Mutations in a minibinder against a Dubosiella CXXX repeat peptide modification system protein

The target was the CXXX repeat peptide modification system protein from Dubosiella, or possibly one domain of it.

Target sequence: MNIEYALSDEDLEFIKNVFEKKLALEALIKSEGISANLMKDLISTYSQINAEYTNWWSKKIKELNLENSNYELQVDFENKRIVNI

Starting binder sequence: SRRLTRLKKEAIAAINGFLAVVLALLGAKKEQKEQGKKKDTPKVKKLKKEVRKAFAEVQKRIKAVKDASPEAAKPLLIKLKALGRLKDWVLN

Co-folded model of the target and the binder:
Amino acid sequence: MNIEYALSDEDLEFIKNVFEKKLALEALIKSEGISANLMKDLISTYSQINAEYTNWWSKKIKELNLENSNYELQVDFENKRIVNI
Amino acid sequence: SRRLTRLKKEAIAAINGFLAVVLALLGAKKEQKEQGKKKDTPKVKKLKKEVRKAFAEVQKRIKAVKDASPEAAKPLLIKLKALGRLKDWVLN
């Protein structure tokens, strides 16, 4: 069964910004040459951003009544929808 | 070569300097929010200026590596993309 759930502009802007921050921090954490003290602070910042990302998904999964499903979900930013993979 | 090694070390130092200022700015923005202030504090304004200066230094140092060895610059250019996203985030 295909899942398509339209996102408001407010939701889309929020999750886009959080997702982009998450990806940028992941790329920096994986990189070489960052001092140990800065790496600790980067990981802490990443944890905060990842919590925002996870909380948003938890809320959307409840709204879609998918708490007990095995669907893998993603945001389709081009079409402004949540879709299953 | 000694020159390429020095250029790479300078680029990495610039990246670490930029990240330190970005993280300081994030901390200062958190303090501003906790104090209920809507406008940038003097500390936030100063740190935004430092972030812009530090990012320009990162660009300069990565370009110097690229001019010396395009191959050596590849991982630094990937980092620069992520650093640019962080810069845009913290300056908004």

All structures were computed, and every effect on binding was predicted from them rather than measured.

1. The first variant changed I to L at position 12 and Q to E at position 35, both in the binder's first helix. Predicted binding was greatly improved. L12 lay against target G33, as the isoleucine had, and neither side chain at binder position 35 made a lasting contact with the target. The contacts therefore did not explain the gain, and neither mutation could be credited alone. Both were carried forward into the parent sequence, the best design so far.

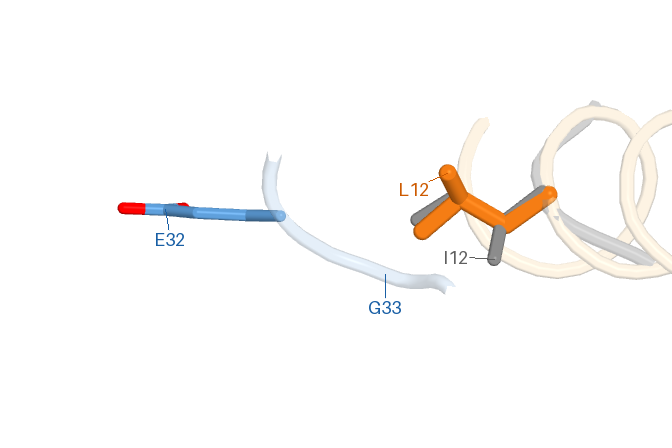
I to L at binder position 12, with the old side chain in gray, the new one in orange and target E32 and G33 in blue. Each close-up shows one of several predicted models, with close polar atoms joined by dashes; some don't hold up in repeat predictions, and the text doesn't count them.

2. This variant combined L to I at position 23, in the first helix, with K to R at position 79, in the third. Predicted affinity decreased sharply. I23 still touched target D41. R79 kept the lysine's hydrogen bond to the backbone of target E32 but lost its packing against S31. Elsewhere, binder L12 lost contact with target G33, and binder L86 with target L25 and L28. Losses on both helices suggested a shift in how the binder sat, though this pair could not show which mutation caused it. Neither was kept.

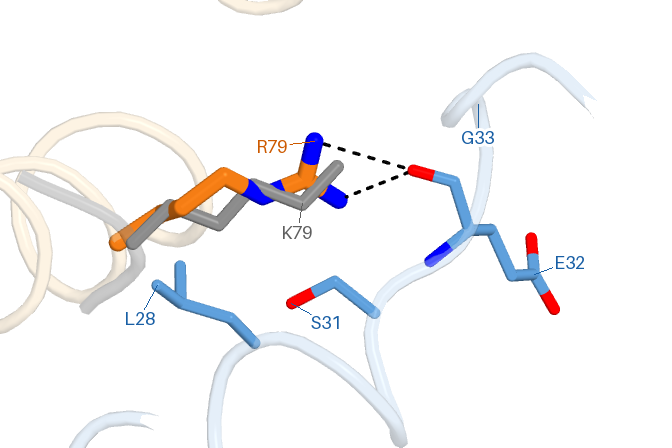
K to R at binder position 79, shown with target L28, S31, E32 and G33.

3. The mutation K to R at position 79 was next made alone, and it was predicted to impair binding severely. The lysine had met the target loop at S31 and E32, whereas the arginine variant could not be placed reliably on the target. Because the positive charge was preserved, the longer side chain and its broad guanidinium group were the likelier difficulty. This mutation could have accounted for the loss in variant 2, leaving the effect of I23 unknown.

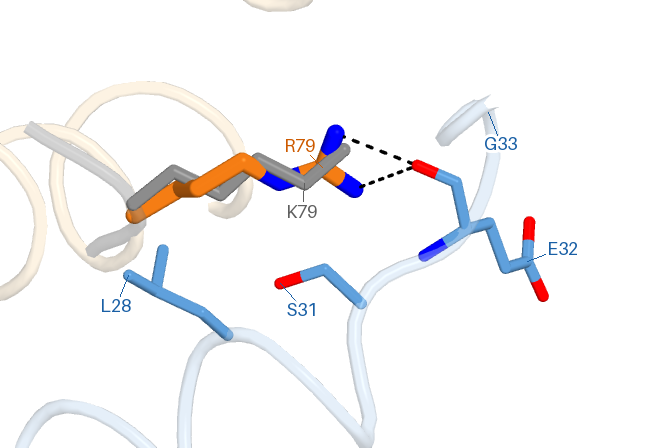
K to R at binder position 79, beside target L28 and loop residues S31, E32 and G33.

4. Changing N to E at position 16 and R to Y at position 85 produced a large predicted loss. In the parent sequence, N16 on the first helix hydrogen-bonded to the backbone of target G33 and S35 and rested against L38, while R85 on the third helix touched target A24. The variant gave no dependable model of the complex, so the loss could not be traced to a particular contact or divided between the mutations.

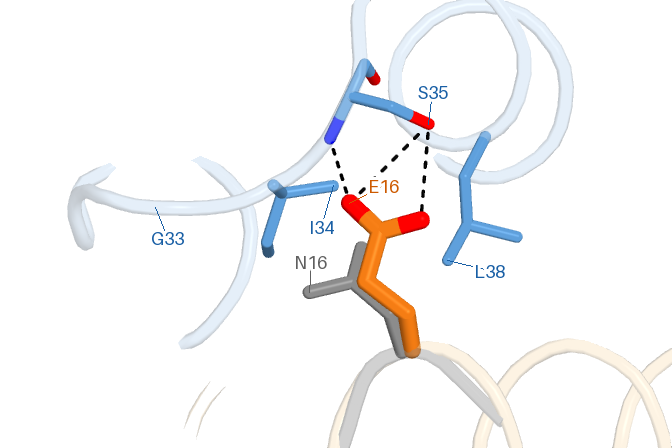
N to E at binder position 16, with target G33, I34, S35 and L38.

5. With L to S at position 12, predicted binding was essentially unchanged. The small, polar serine only grazed target G33, where leucine had packed, and binder L23 picked up a contact with target L38. Close hydrophobic packing at position 12 thus appeared dispensable, which cautioned against attributing the gain in variant 1 to a snug leucine. The parent sequence retained L12.

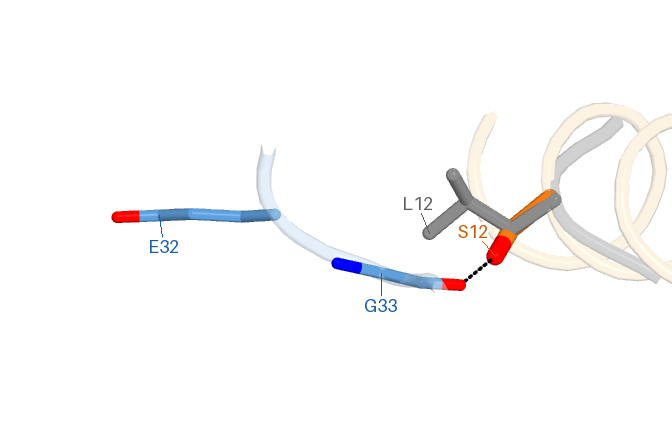
L to S at binder position 12, near target E32 and G33.

6. A single mutation, N to H at position 16, greatly reduced predicted binding. No trustworthy arrangement of the two chains emerged. Asparagine's compact amide can both donate and accept hydrogen bonds, which suited the target backbone at G33 and S35. Histidine can also do both, but its bulkier ring presumably could not present those groups in the same places.

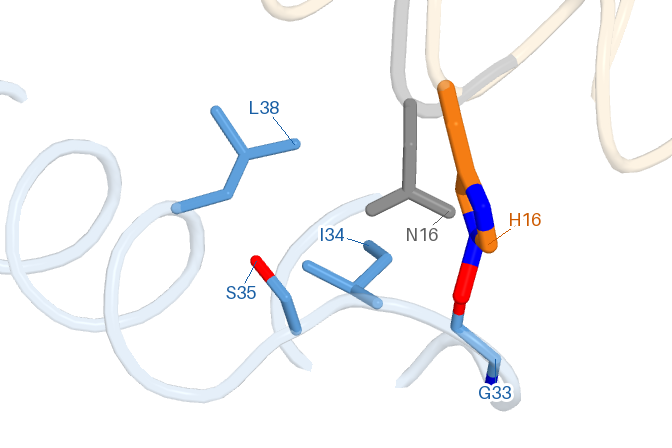
N to H at binder position 16, alongside target G33, I34, S35 and L38.

7. This variant paired L to I at position 19, in the first helix, with A to L at position 82, in the third. The combination was expected to hurt binding badly. I19 kept the contacts with target I34 and L42 and added L38, while L82 kept target A24 and L28 and added A27. Binder L23 also reached target T45. However, binder L12, K79 and R85 lost their packing against target G33, S31 and A24, respectively. Extra bulk at position 82 or altered branching at position 19 may have displaced the rest of the interface, and the pair was dropped.

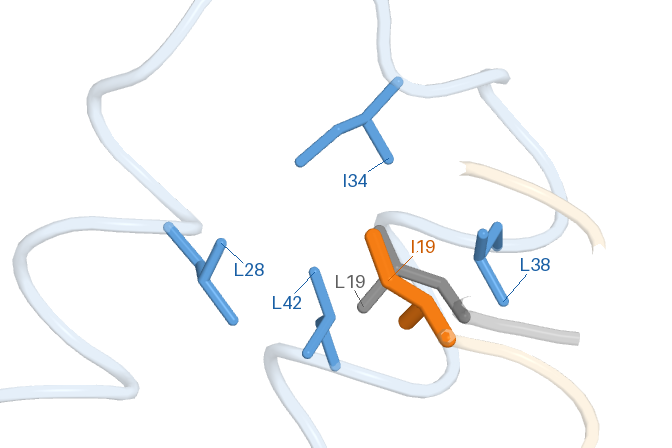
L to I at binder position 19, among target L28, I34, L38 and L42.

8. Mutating L to W at position 23 left predicted affinity about where it was. Leucine had packed only against target D41, whereas tryptophan also reached L25, L42 and T45 and hydrogen-bonded to T45. Meanwhile, binder L19 exchanged target L42 for L38, and binder L86 lost target L25. The site evidently had room for an aromatic ring, but disturbance to other packing may have offset the added contacts. The parent sequence stayed as it was.

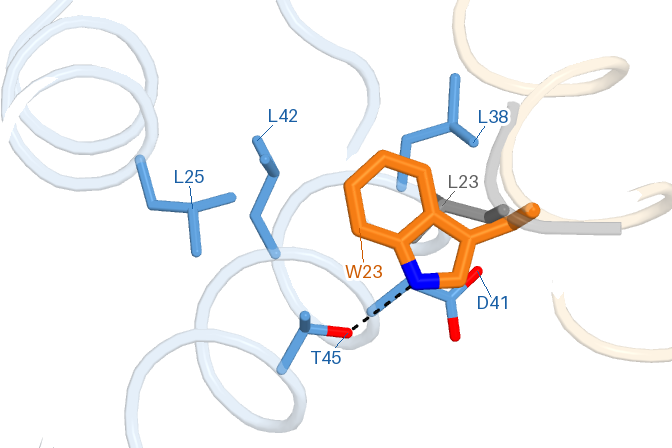
L to W at binder position 23, with target L25, L38, D41, L42 and T45.

9. Two first-helix mutations came together, L to F at position 12 and L to V at position 19. Predicted binding was strongly reduced. F12 still lay against target G33, while the shorter V19 kept target L42 but touched L38 in place of I34. On the third helix, binder A82 lost target A24 and binder L86 lost target L25. Poorer filling of the hydrophobic patch around target I34 was one plausible cause, although the larger F12 could not be excluded.

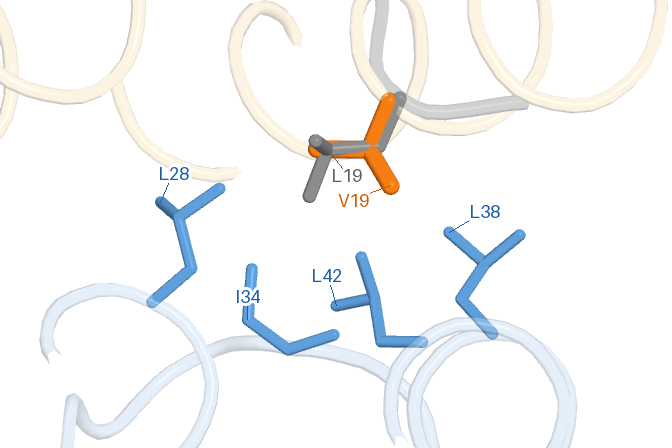
L to V at binder position 19, shown with target L28, I34, L38 and L42.

10. The mutation L to E at position 26, further along the first helix, was predicted to impair binding. Leucine had only brushed target T45. Glutamate formed a salt bridge with target K21, but binder W89 lost its contact with target I49. Surface salt bridges often yield little because both charges must shed water, and this one apparently did not compensate for the lost hydrophobic packing.

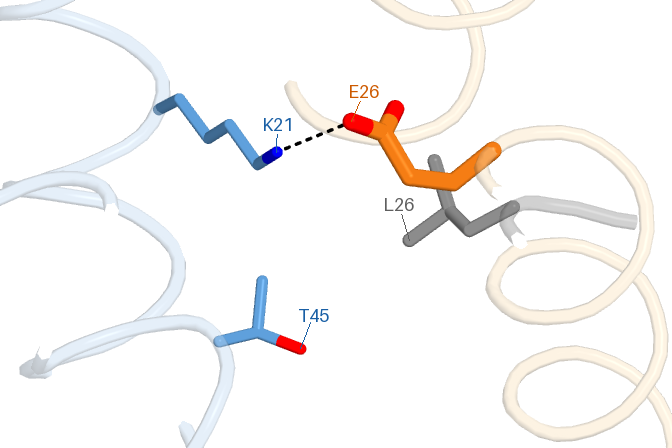
L to E at binder position 26, with target K21 and T45.

11. After N to D at position 16, predicted affinity decreased steeply, and the binder's placement became uncertain. Aspartate is nearly the same size as asparagine, but it is negatively charged and lacks the amide's hydrogen-bond donor. Together with the histidine and glutamate variants, this suggested that the target backbone at G33 and S35 called for a short, neutral amide.

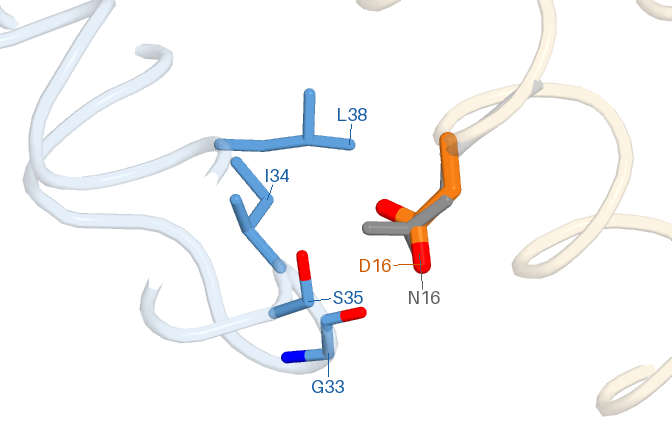
N to D at binder position 16, beside target G33, I34, S35 and L38.

12. Changing K to T at position 79 improved predicted binding. Lysine had packed against target S31 and hydrogen-bonded to the backbone of E32. Threonine replaced both contacts with a hydrogen bond to S31. A short hydroxyl-bearing side chain has less flexibility to lose on binding and may have fitted this loop more easily, a reading consistent with the predicted loss for the larger arginine. T79 joined the parent sequence.

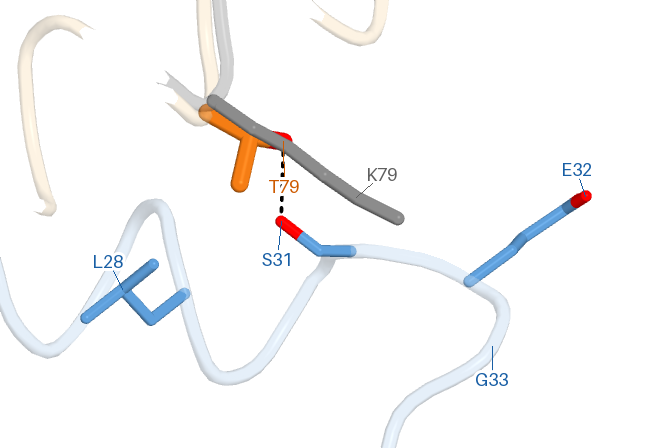
K to T at binder position 79, with target L28, S31, E32 and G33.

13. The next variant changed L to M at position 19 and gave a large predicted loss. Leucine had nestled against target I34 and L42, but with methionine the complex could not be modelled with confidence. Both side chains are hydrophobic and similar in volume, so leucine's branched shape and lower flexibility probably mattered here.

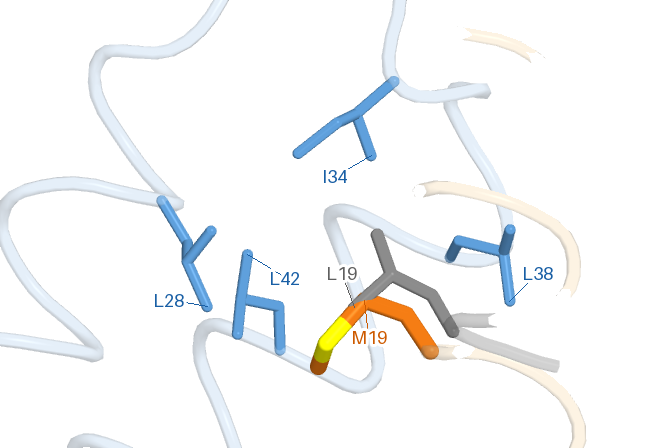
L to M at binder position 19, near target L28, I34, L38 and L42.

14. At the same site, L to F at position 19 was expected to hurt binding severely. Again there was no reliable complex from which to read new contacts. The rigid ring may have been too large for the space leucine occupied beside target I34 and L42. Every variant that replaced L19 had fared much worse, although only methionine and phenylalanine were tested alone.

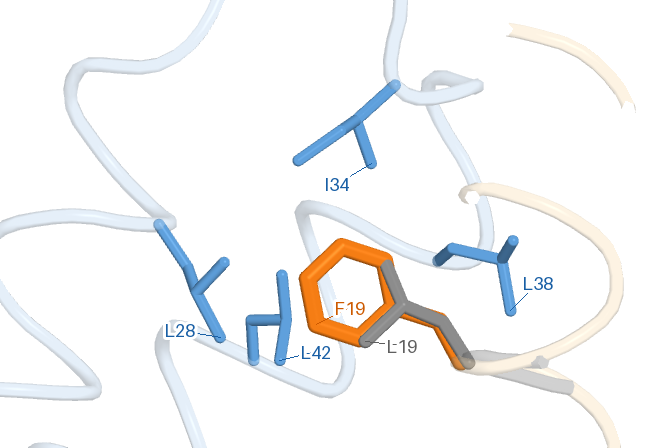
L to F at binder position 19, with the variant overlaid on the parent sequence's pose and target L28, I34, L38 and L42 drawn.

15. With L to E at position 23, predicted binding was greatly reduced, and the binder had no well-defined position on the target. The leucine had rested against target D41. Glutamate would have brought a negative charge close to that aspartate while removing nonpolar surface, making repulsion and poorer packing reasonable explanations.

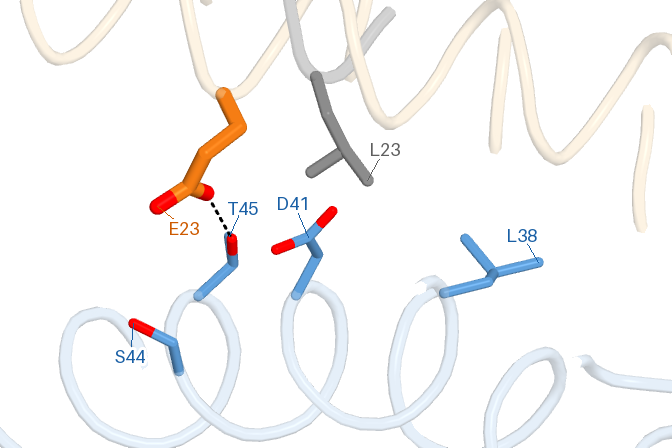
L to E at binder position 23, shown with target L38, D41, S44 and T45.

16. The mutation L to F at position 23 increased predicted affinity. Phenylalanine kept the contact with target D41 and added L42. Binder L19 gained target L38 while holding both I34 and L42, whereas it had lost L42 in the tryptophan variant. The smaller ring thus seemed to extend the hydrophobic cluster without unsettling its neighbor. F23 was carried forward.

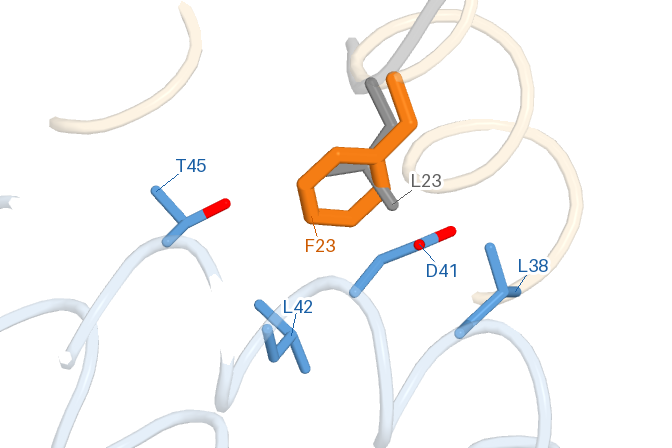
L to F at binder position 23, with target L38, D41, L42 and T45.

Variant 16 was the best design overall. It carried I to L at position 12, L to F at position 23, Q to E at position 35 and K to T at position 79. Its predicted binding was greatly improved over the starting design, and its interface was modelled with confidence.

Final binder sequence: SRRLTRLKKEALAAINGFLAVVFALLGAKKEQKEEGKKKDTPKVKKLKKEVRKAFAEVQKRIKAVKDASPEAAKPLLITLKALGRLKDWVLN

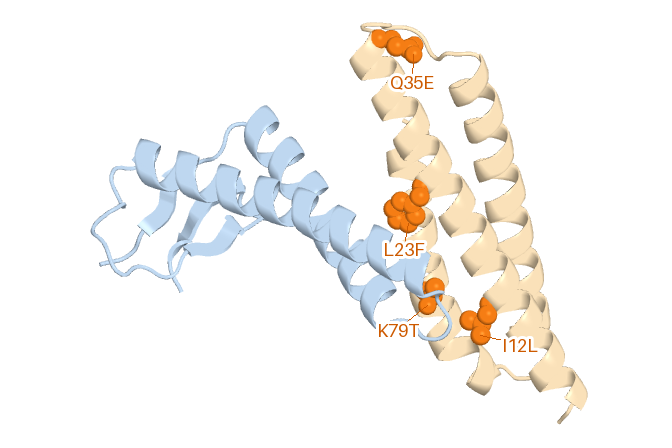
The whole final complex, with the target in pale blue, the binder in pale orange and the side chains that differ from the start as orange spheres.

The predictions favored a binder that met the target loop from S31 to S35 with short polar side chains and covered the adjoining helices with closely fitted hydrophobic ones. At the loop, they preferred asparagine at binder position 16 for the backbone of G33 and S35, and threonine at position 79 for S31. Beside it, they preferred leucine at binder position 19 against target I34, L38 and L42, and phenylalanine at position 23 against D41 and L42. Binder position 12 tolerated serine as well as leucine, and the role of binder E35 remained unresolved.

The binder's third helix supplied the remaining contacts. A82 met target A24 and L28, L83 met target L28, R85 touched target A24 and formed a salt bridge with E20, and W89 lay against target K21, T45 and I49. None of these binder positions was mutated alone, so their preferred side chains were not established.

The predictions argued against replacing binder N16 or L19, even with close chemical relatives, and against arginine at position 79 or glutamate at position 23 or 26. Added contacts were not enough for a predicted gain when established packing was lost elsewhere.